# A nanobody against a Lokiarchaeota AsnC/Lrp domain

An aspartate on a helix, beside a hydrophobic patch and an exposed strand edge, marks the binding site on this target, an AsnC/Lrp ligand binding domain-containing protein from a Candidatus Lokiarchaeota archaeon. All structures and binding effects here are computed, and none has been tested experimentally.

Target sequence: MTVKALIFCKIFHSSTKRVVEQFNQISEIRKVFSLTGDYDILCEVQVENTEMLYKVFSEKIDPIEGIAKTNTHVIMKSWEK

Starting nanobody: QLQLVESGGGLVQAGGSLRLSCTASGFATKEGWFRQGPGKEREFVASIILFDGSTYYADSVKGRFTISRDNAKNTLYLQMNSLKSEDTAVYYCATLAIIPLNEHSFISEYYWGKGTRVTVSS

This is the structural model for those sequences.
């Protein structure tokens, strides 16, 4: 049973390319989107459980320089065509 | 009520040294120093990752500045050696903390100090 989450990222000026390059090195990050609006980047992550979500976030994502703010939401249910 | 207050700034001659300090909370995932020079954007200087003690430096300060933490006092330090005129800036202590919003969401955001001024004269 896996857990999926969305991480909305606001990036400091001129840091987007460097941050995305580092995101691409993190295997738990499955998709990376550039956004319009209040946030700059959206990451979809997949992990084994919620404890691992916290561990990946604190050990792999927070250490990245260039991220000003993140807002993380666990995906509880999804509907697809 | 966490309030980050920097100290140790001042006027110093080029080649000199200063040590900045900041009392920080124990709930951060990362602590660090940023600076803002005249007419410039705030830039990263150094950081320390609390879970393993790893440190990172901007290229412009590597080898001259050392970040460290006294865990017993919850105090973050920046030792600045071989100071140059381009190091003139307001220096900000910063903490990156994870803030739960509910059982299924959280925010990670920087908490900033008020800044301490460092002026390096030639």
């Amino acid at each position: 049973m896996t857990v999926k989450a969305l991480i909305f990222c606001k990036i400091f000026h001129s840091s987007t390319k460097r941050v995305v390059e580092q995101f691409n090195q993190i295997s738990e990050i499955r998709k990376v989107f550039s956004l319009t609006g209040d946030y700059d980047i959206l990451c979809e992550v997949q992990v084994e459980n919620t404890e691992m979500l916290y561990k990946v976030f604190s050990e792999k994502i927070d250490p990245i320089e260039g991220i000003a703010k993140t807002n993380t939401h666990v995906i509880m249910k999804s509907w697809e065509k | 009520q966490l309030q980050l207050v920097e100290s140790g700034g001042g006027l110093v001659q080029a080649g000199g040294s200063l040590r900045l300090s900041c009392t920080a909370s124990g709930f951060a995932t990362k602590e660090g120093w940023f600076r803002q020079g005249p007419g410039k954007e705030r830039e990263f200087v150094a950081s320390i990752i609390l879970f393993d003690g790893s440190t990172y430096y901007a290229d412009s300060v590597k080898g001259r500045f050392t970040i460290s933490r006294d865990n017993a006092k919850n105090t973050l330090y920046l030792q600045m050696n071989s100071l140059k005129s381009e190091d003139t800036a307001v220096y900000y202590c910063a903490t990156l903390a994870i803030i739960p919003l509910n059982e299924h969401s959280f925010i990670s955001e920087y908490y900033w100090g008020k800044g301490t001024r460092v002026t390096v004269s030639s």

Numbering is sequential along each chain and follows no antibody scheme. The aspartate, target Asp62, initially hydrogen-bonds to binder Thr29 and Ser108. Each mutant alters the nanobody and is compared with the baseline, the best design so far.

## The helix and the strand edge

For Thr29Tyr/Ser47Arg/Ile49Val, predicted binding is much lower. The original residues hydrogen-bond to target Asp62 and Glu65 and rest against Ser58 and Pro63. The mutant cannot be placed reliably on the target, and no single substitution can be blamed.

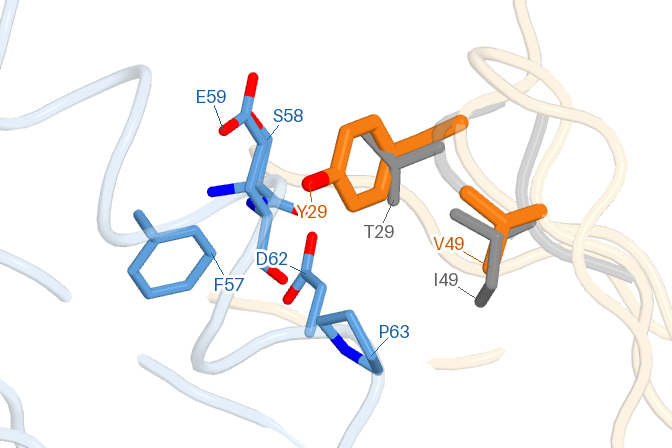
Thr29Tyr and Ile49Val are overlaid on the earlier pose near target Asp62 and Pro63, with old side chains gray, new ones orange and target residues blue. Each close-up shows one of several predicted models, with close polar atoms joined by dashes; the text follows the consensus of the predictions, so the two can differ.

Relative to the baseline, Thr29Asn seems to leave modeled complex formation unaffected. Asparagine keeps the hydrogen bond to target Asp62 but loses contact with Ser58, which suggests that this contact matters little. Threonine stays.

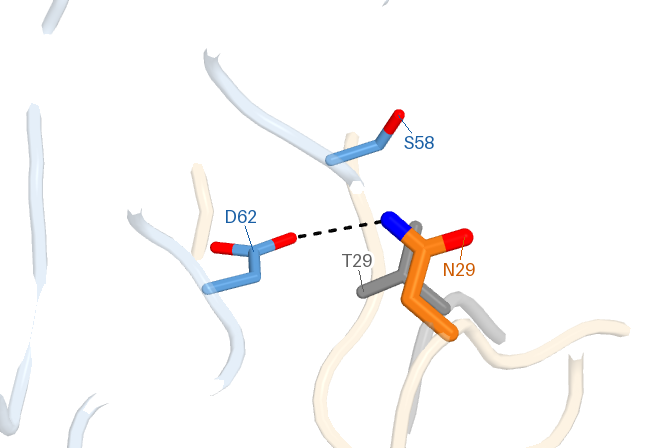
Thr29Asn is shown with target Ser58 and Asp62.

In the His104Gln/Tyr110Arg mutant, predicted association is far weaker than in the baseline. Binder His104 originally pairs with the backbone of target Val74, while Tyr110 lies against target Phe12 and Ala68. Losing aromatic packing may hurt, but there is no dependable model of the new complex.

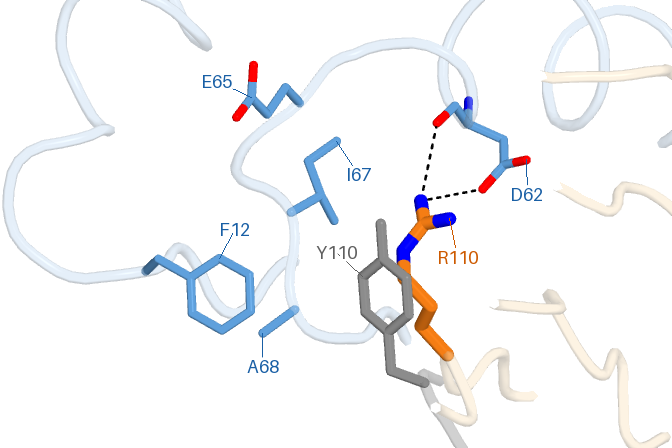
Tyr110Arg is shown near target Phe12 and Ala68.

For Leu96Arg/His104Leu/Ser105His, predicted binding is higher, and all three substitutions enter the baseline. Where leucine only touches target Asp62, Arg96 adds a salt bridge and hydrogen-bonds to the target backbone at Ile67 and Ala68. Leu104 keeps the backbone pairing and adds packing against target Val74, while His105 gains a hydrogen bond to target Asn71. Any of these may contribute.

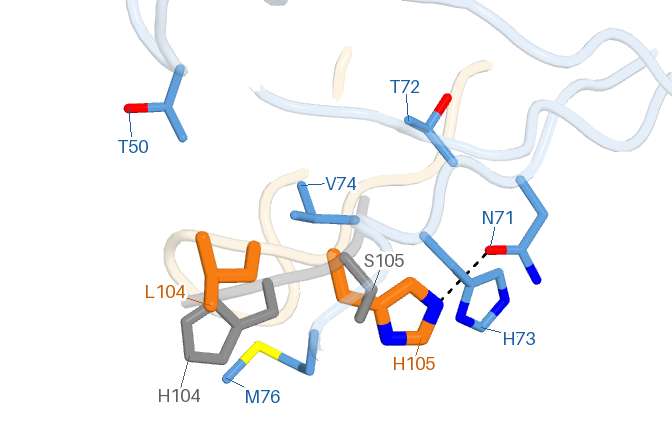
His104Leu and Ser105His are shown along target Asn71, His73, Val74 and Met76.

Arg96Lys/Leu104Arg appears neutral for computed complex formation and is not kept. Lysine preserves the salt bridge to target Asp62 and the bond to the Ile67 backbone. Arg104 makes the same contacts as leucine, suggesting tolerance at a position that pairs through its main chain.

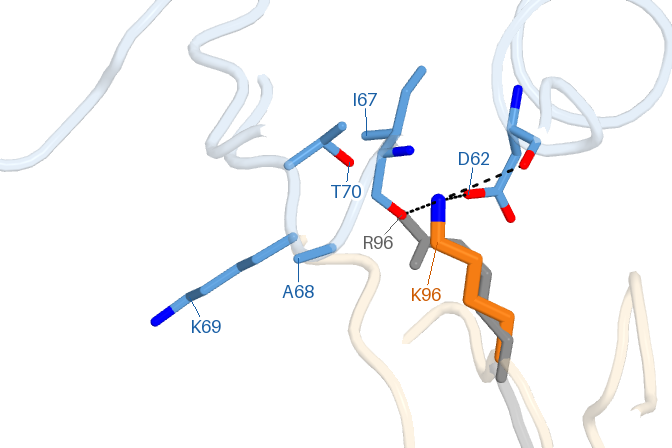
Arg96Lys is shown with target Asp62, Ile67 and Ala68.

## The acidic side chains and their neighbors

In the Phe51Lys mutant, predicted association is stronger, and lysine is carried forward. Phenylalanine merely rests against target Glu59, whereas lysine forms a salt bridge with it. A positive charge probably suits this acidic surface better than a nonpolar ring.

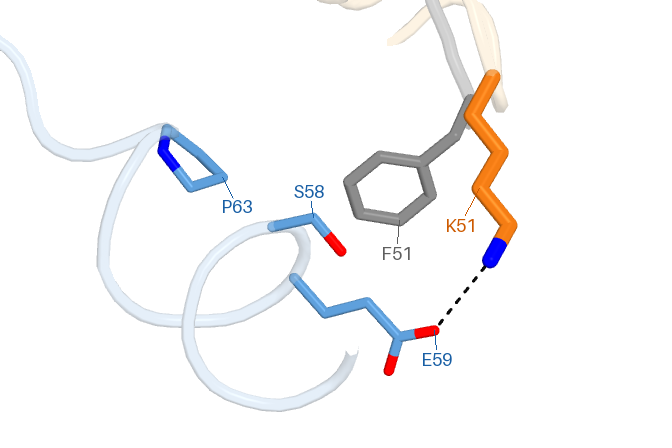
Phe51Lys is shown beside target Glu59.

For Lys30Gly/Ser108Glu/Tyr110Trp, predicted binding is much lower. Glycine gives up the salt bridge to target Glu65, and Trp110 contacts target Ile67 and Ala68 instead of Phe12. Glu108 replaces a hydrogen bond to target Asp62 with a nearby negative charge. Repulsion is plausible, although its share cannot be separated.

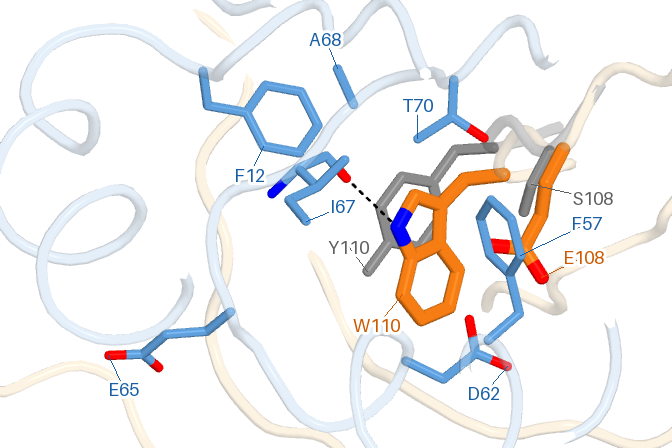
Ser108Glu and Tyr110Trp are shown with target Phe12, Asp62 and Ala68.

Relative to the baseline, Ser47Leu strongly disfavors modeled complex formation. Leucine cannot replace serine's hydrogen bond to target Glu65, and binder Lys30 also loses its salt bridge to that residue. The small hydroxyl may help organize this polar cluster.

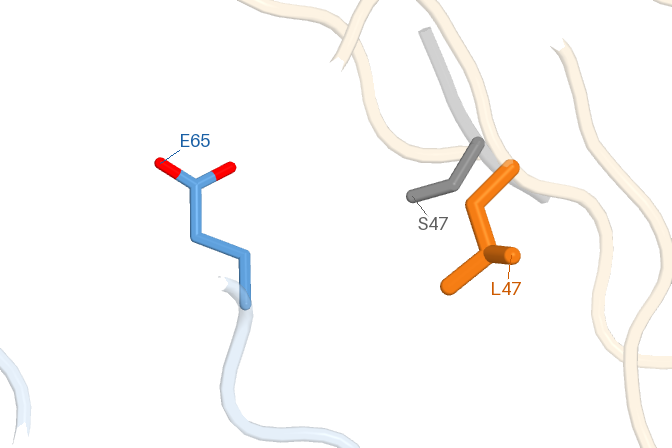
Ser47Leu is shown near target Glu65.

In the Arg96Ala/His105Ser/Ile107Val mutant, association is expected to be far weaker. Alanine loses arginine's links to target Asp62, Ile67 and Ala68. Ser105 lacks the hydrogen bond to target Asn71, and Val107 no longer reaches target Lys69. All three shorter side chains shed contacts, so the penalty may be shared.

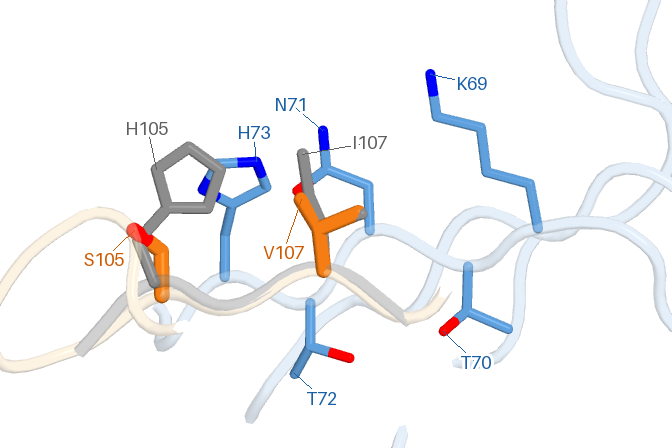
Ile107Val and His105Ser are shown with target Lys69, Asn71 and His73.

For Ser108Tyr, computed binding drops sharply. Tyrosine retains serine's contacts with target Phe57, Asp62 and Thr70, but binder Lys30 and Arg96 each lose a hydrogen bond to the target backbone. The large ring may push the surrounding interface out of position.

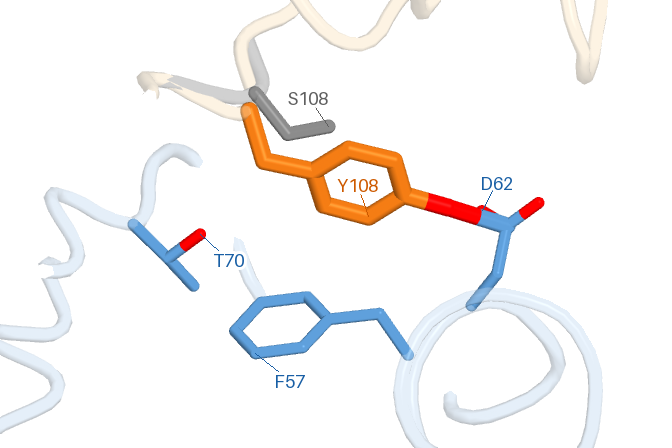
Ser108Tyr is shown among target Phe57, Asp62 and Thr70.

Lys51Arg/Asn102Ser/His105Ser seems to leave predicted complex formation unchanged and is not adopted. Arg51 touches target Glu59 without the salt bridge, position 102 makes no lasting contact either way, and Ser105 loses the bond to target Asn71. A new salt bridge between binder Glu109 and target Lys69 may compensate, or the lost bonds may matter little.

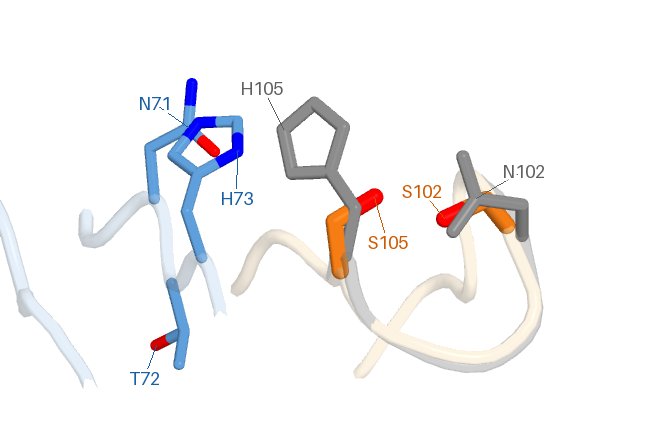
His105Ser and Asn102Ser are shown with target Asn71, Thr72 and His73.

In the Ser108Asn mutant, modeled association is far weaker. Asparagine keeps serine's contacts, yet binder Lys30 and Arg96 again lose their bonds to the backbone of target Pro63 and Ala68. As with tyrosine, limited room is a likely explanation.

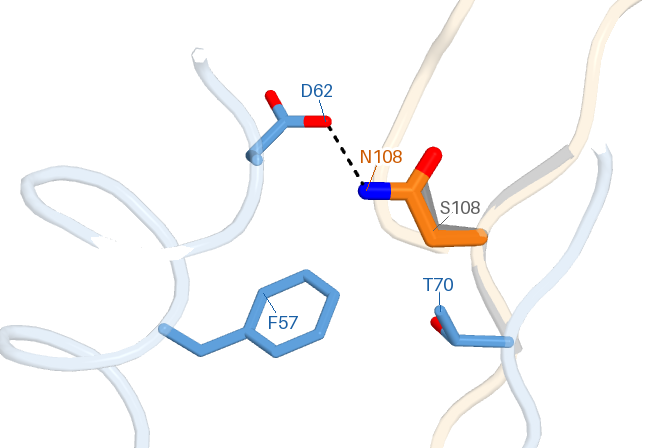
Ser108Asn is shown among target Phe57, Asp62 and Thr70.

For Arg96Glu, predicted binding is lower. The salt bridge and the bonds to the target backbone disappear, and a carboxylate now sits close to target Asp62, which also loses its bond to binder Ser108. This single substitution supports a preference for positive charge at position 96.

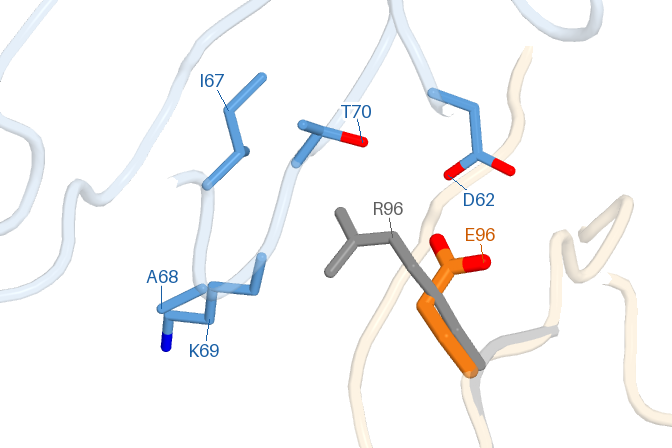
Arg96Glu is shown with target Asp62, Ile67 and Ala68.

## The helix face and the paired strands

Relative to the baseline, Ser47Asn/Arg96Tyr/Phe106Leu strongly disfavors computed complex formation. Asn47 loses the hydrogen bond to target Glu65, and Tyr96 touches target Asp62 without balancing its charge. Leu106 still meets target Leu53 and Phe57 but keeps only the backbone bond to Thr72. The cost of removing the phenylalanine ring is unresolved.

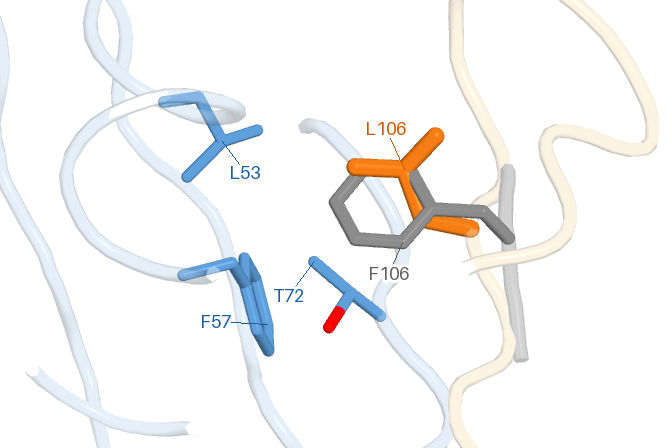
Phe106Leu is shown with target Leu53, Phe57 and Thr72.

In the Thr29Tyr/Ile107Arg mutant, predicted association is stronger, and both substitutions join the baseline. Tyr29 keeps the hydrogen bond to target Asp62, adds one to its backbone and lies against Pro63. Arg107 touches target Asn71 but no longer Lys69. Elsewhere, binder Ser108 gains bonds to target Thr70, while binder Lys51 loses its salt bridge. Neither substitution is isolated, but Tyr29 is evidently acceptable here, despite its presence in the earlier unfavorable triple mutant.

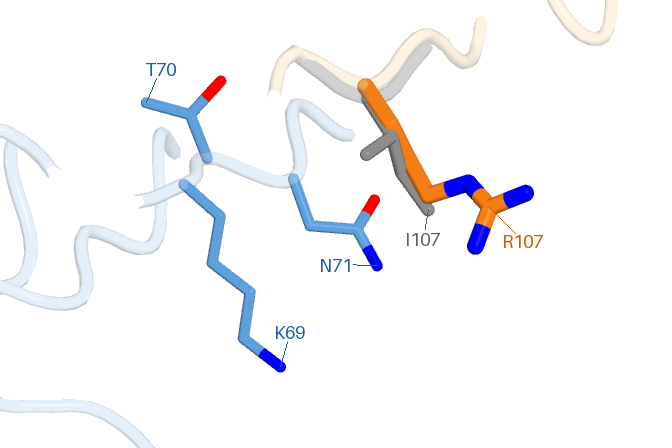
Ile107Arg is shown along target Lys69, Thr70 and Asn71.

For Tyr29His, expected binding is lower. Histidine still hydrogen-bonds to the side chain of target Asp62 but loses the bond to its backbone and the contact with Pro63. Tyrosine's longer reach probably serves this position better.

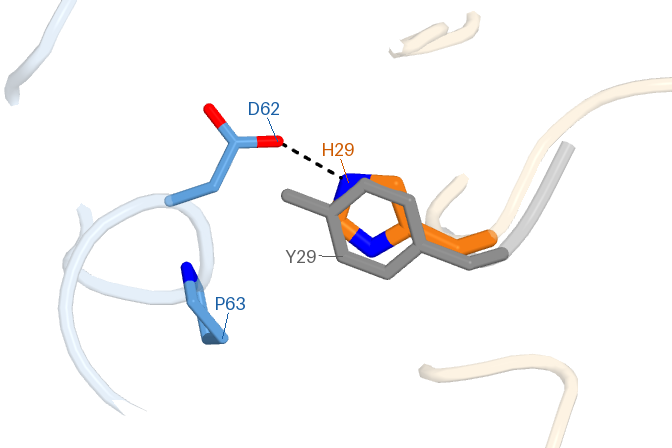
Tyr29His is shown beside target Asp62 and Pro63.

Arg107Pro is predicted to disfavor complex formation strongly. Arginine rests against target Asn71, whereas proline only grazes Thr70 and Asn71. Neighboring binder Ser108 loses its contact with target Phe57 and a hydrogen bond to Thr70, suggesting that proline's rigid ring distorts the paired strand.

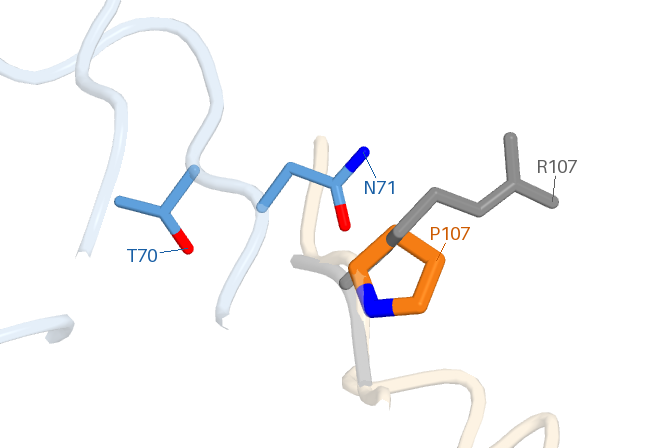
Arg107Pro is shown with target Thr70 and Asn71.

In the Ser108Thr mutant, modeled association is weaker than in the baseline. Threonine preserves serine's hydrogen bonds and adds contact with target Asp62, but binder Ile98, Glu109 and Tyr110 lose contacts with target Ser58, Lys69 and Glu65, respectively. Even an extra methyl group seems hard to accommodate.

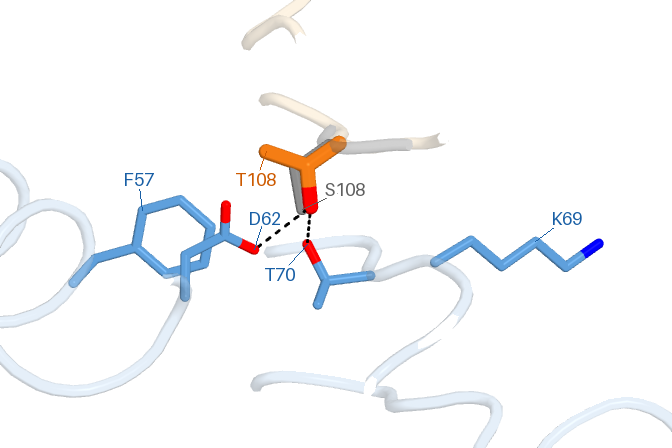
Ser108Thr is shown among target Phe57, Asp62, Lys69 and Thr70.

## The whole interface

The best design overall carries Thr29Tyr/Phe51Lys/Leu96Arg/His104Leu/Ser105His/Ile107Arg. It is predicted to bind far better than the starting nanobody, and its interface is modeled with confidence.

Final nanobody: QLQLVESGGGLVQAGGSLRLSCTASGFAYKEGWFRQGPGKEREFVASIILKDGSTYYADSVKGRFTISRDNAKNTLYLQMNSLKSEDTAVYYCATRAIIPLNELHFRSEYYWGKGTRVTVSS

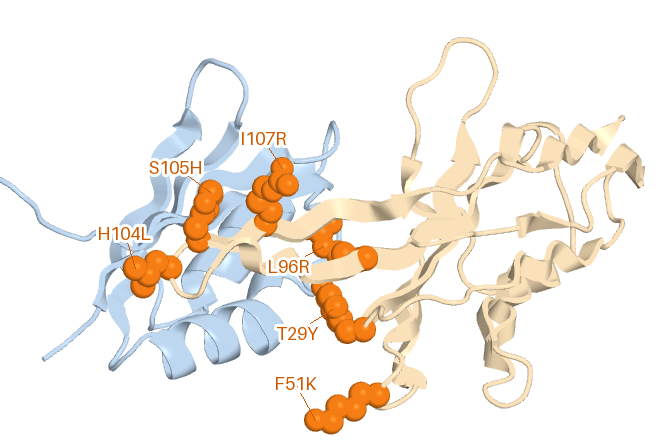
The final complex is shown with the target pale blue, the binder pale orange and the substituted side chains as orange spheres.

The predictions favor a binder that meets the target's acidic residues with positive charges and hydrogen-bond donors. Around target Asp62, this means arginine or lysine at binder position 96, tyrosine over histidine at 29, and serine at 108, where every larger residue tried fares worse. Binder Ser47 and Lys30 suit target Glu65, and a basic residue at 51 suits the surface near target Glu59.

They also favor backbone pairing from binder positions 104, 106 and 108 to the target's strand edge, with some freedom in the side chains at 104 and 105. Binder Ile98 and Phe106 cover target Tyr54 and Phe57, and binder Tyr110 and Trp112 cover target Phe12, although no mutant tests these hydrophobic contacts individually. The models argue against acidic residues near target Asp62, added bulk at binder position 108, loss of the hydroxyl at 47, and proline at 107 within the paired strand.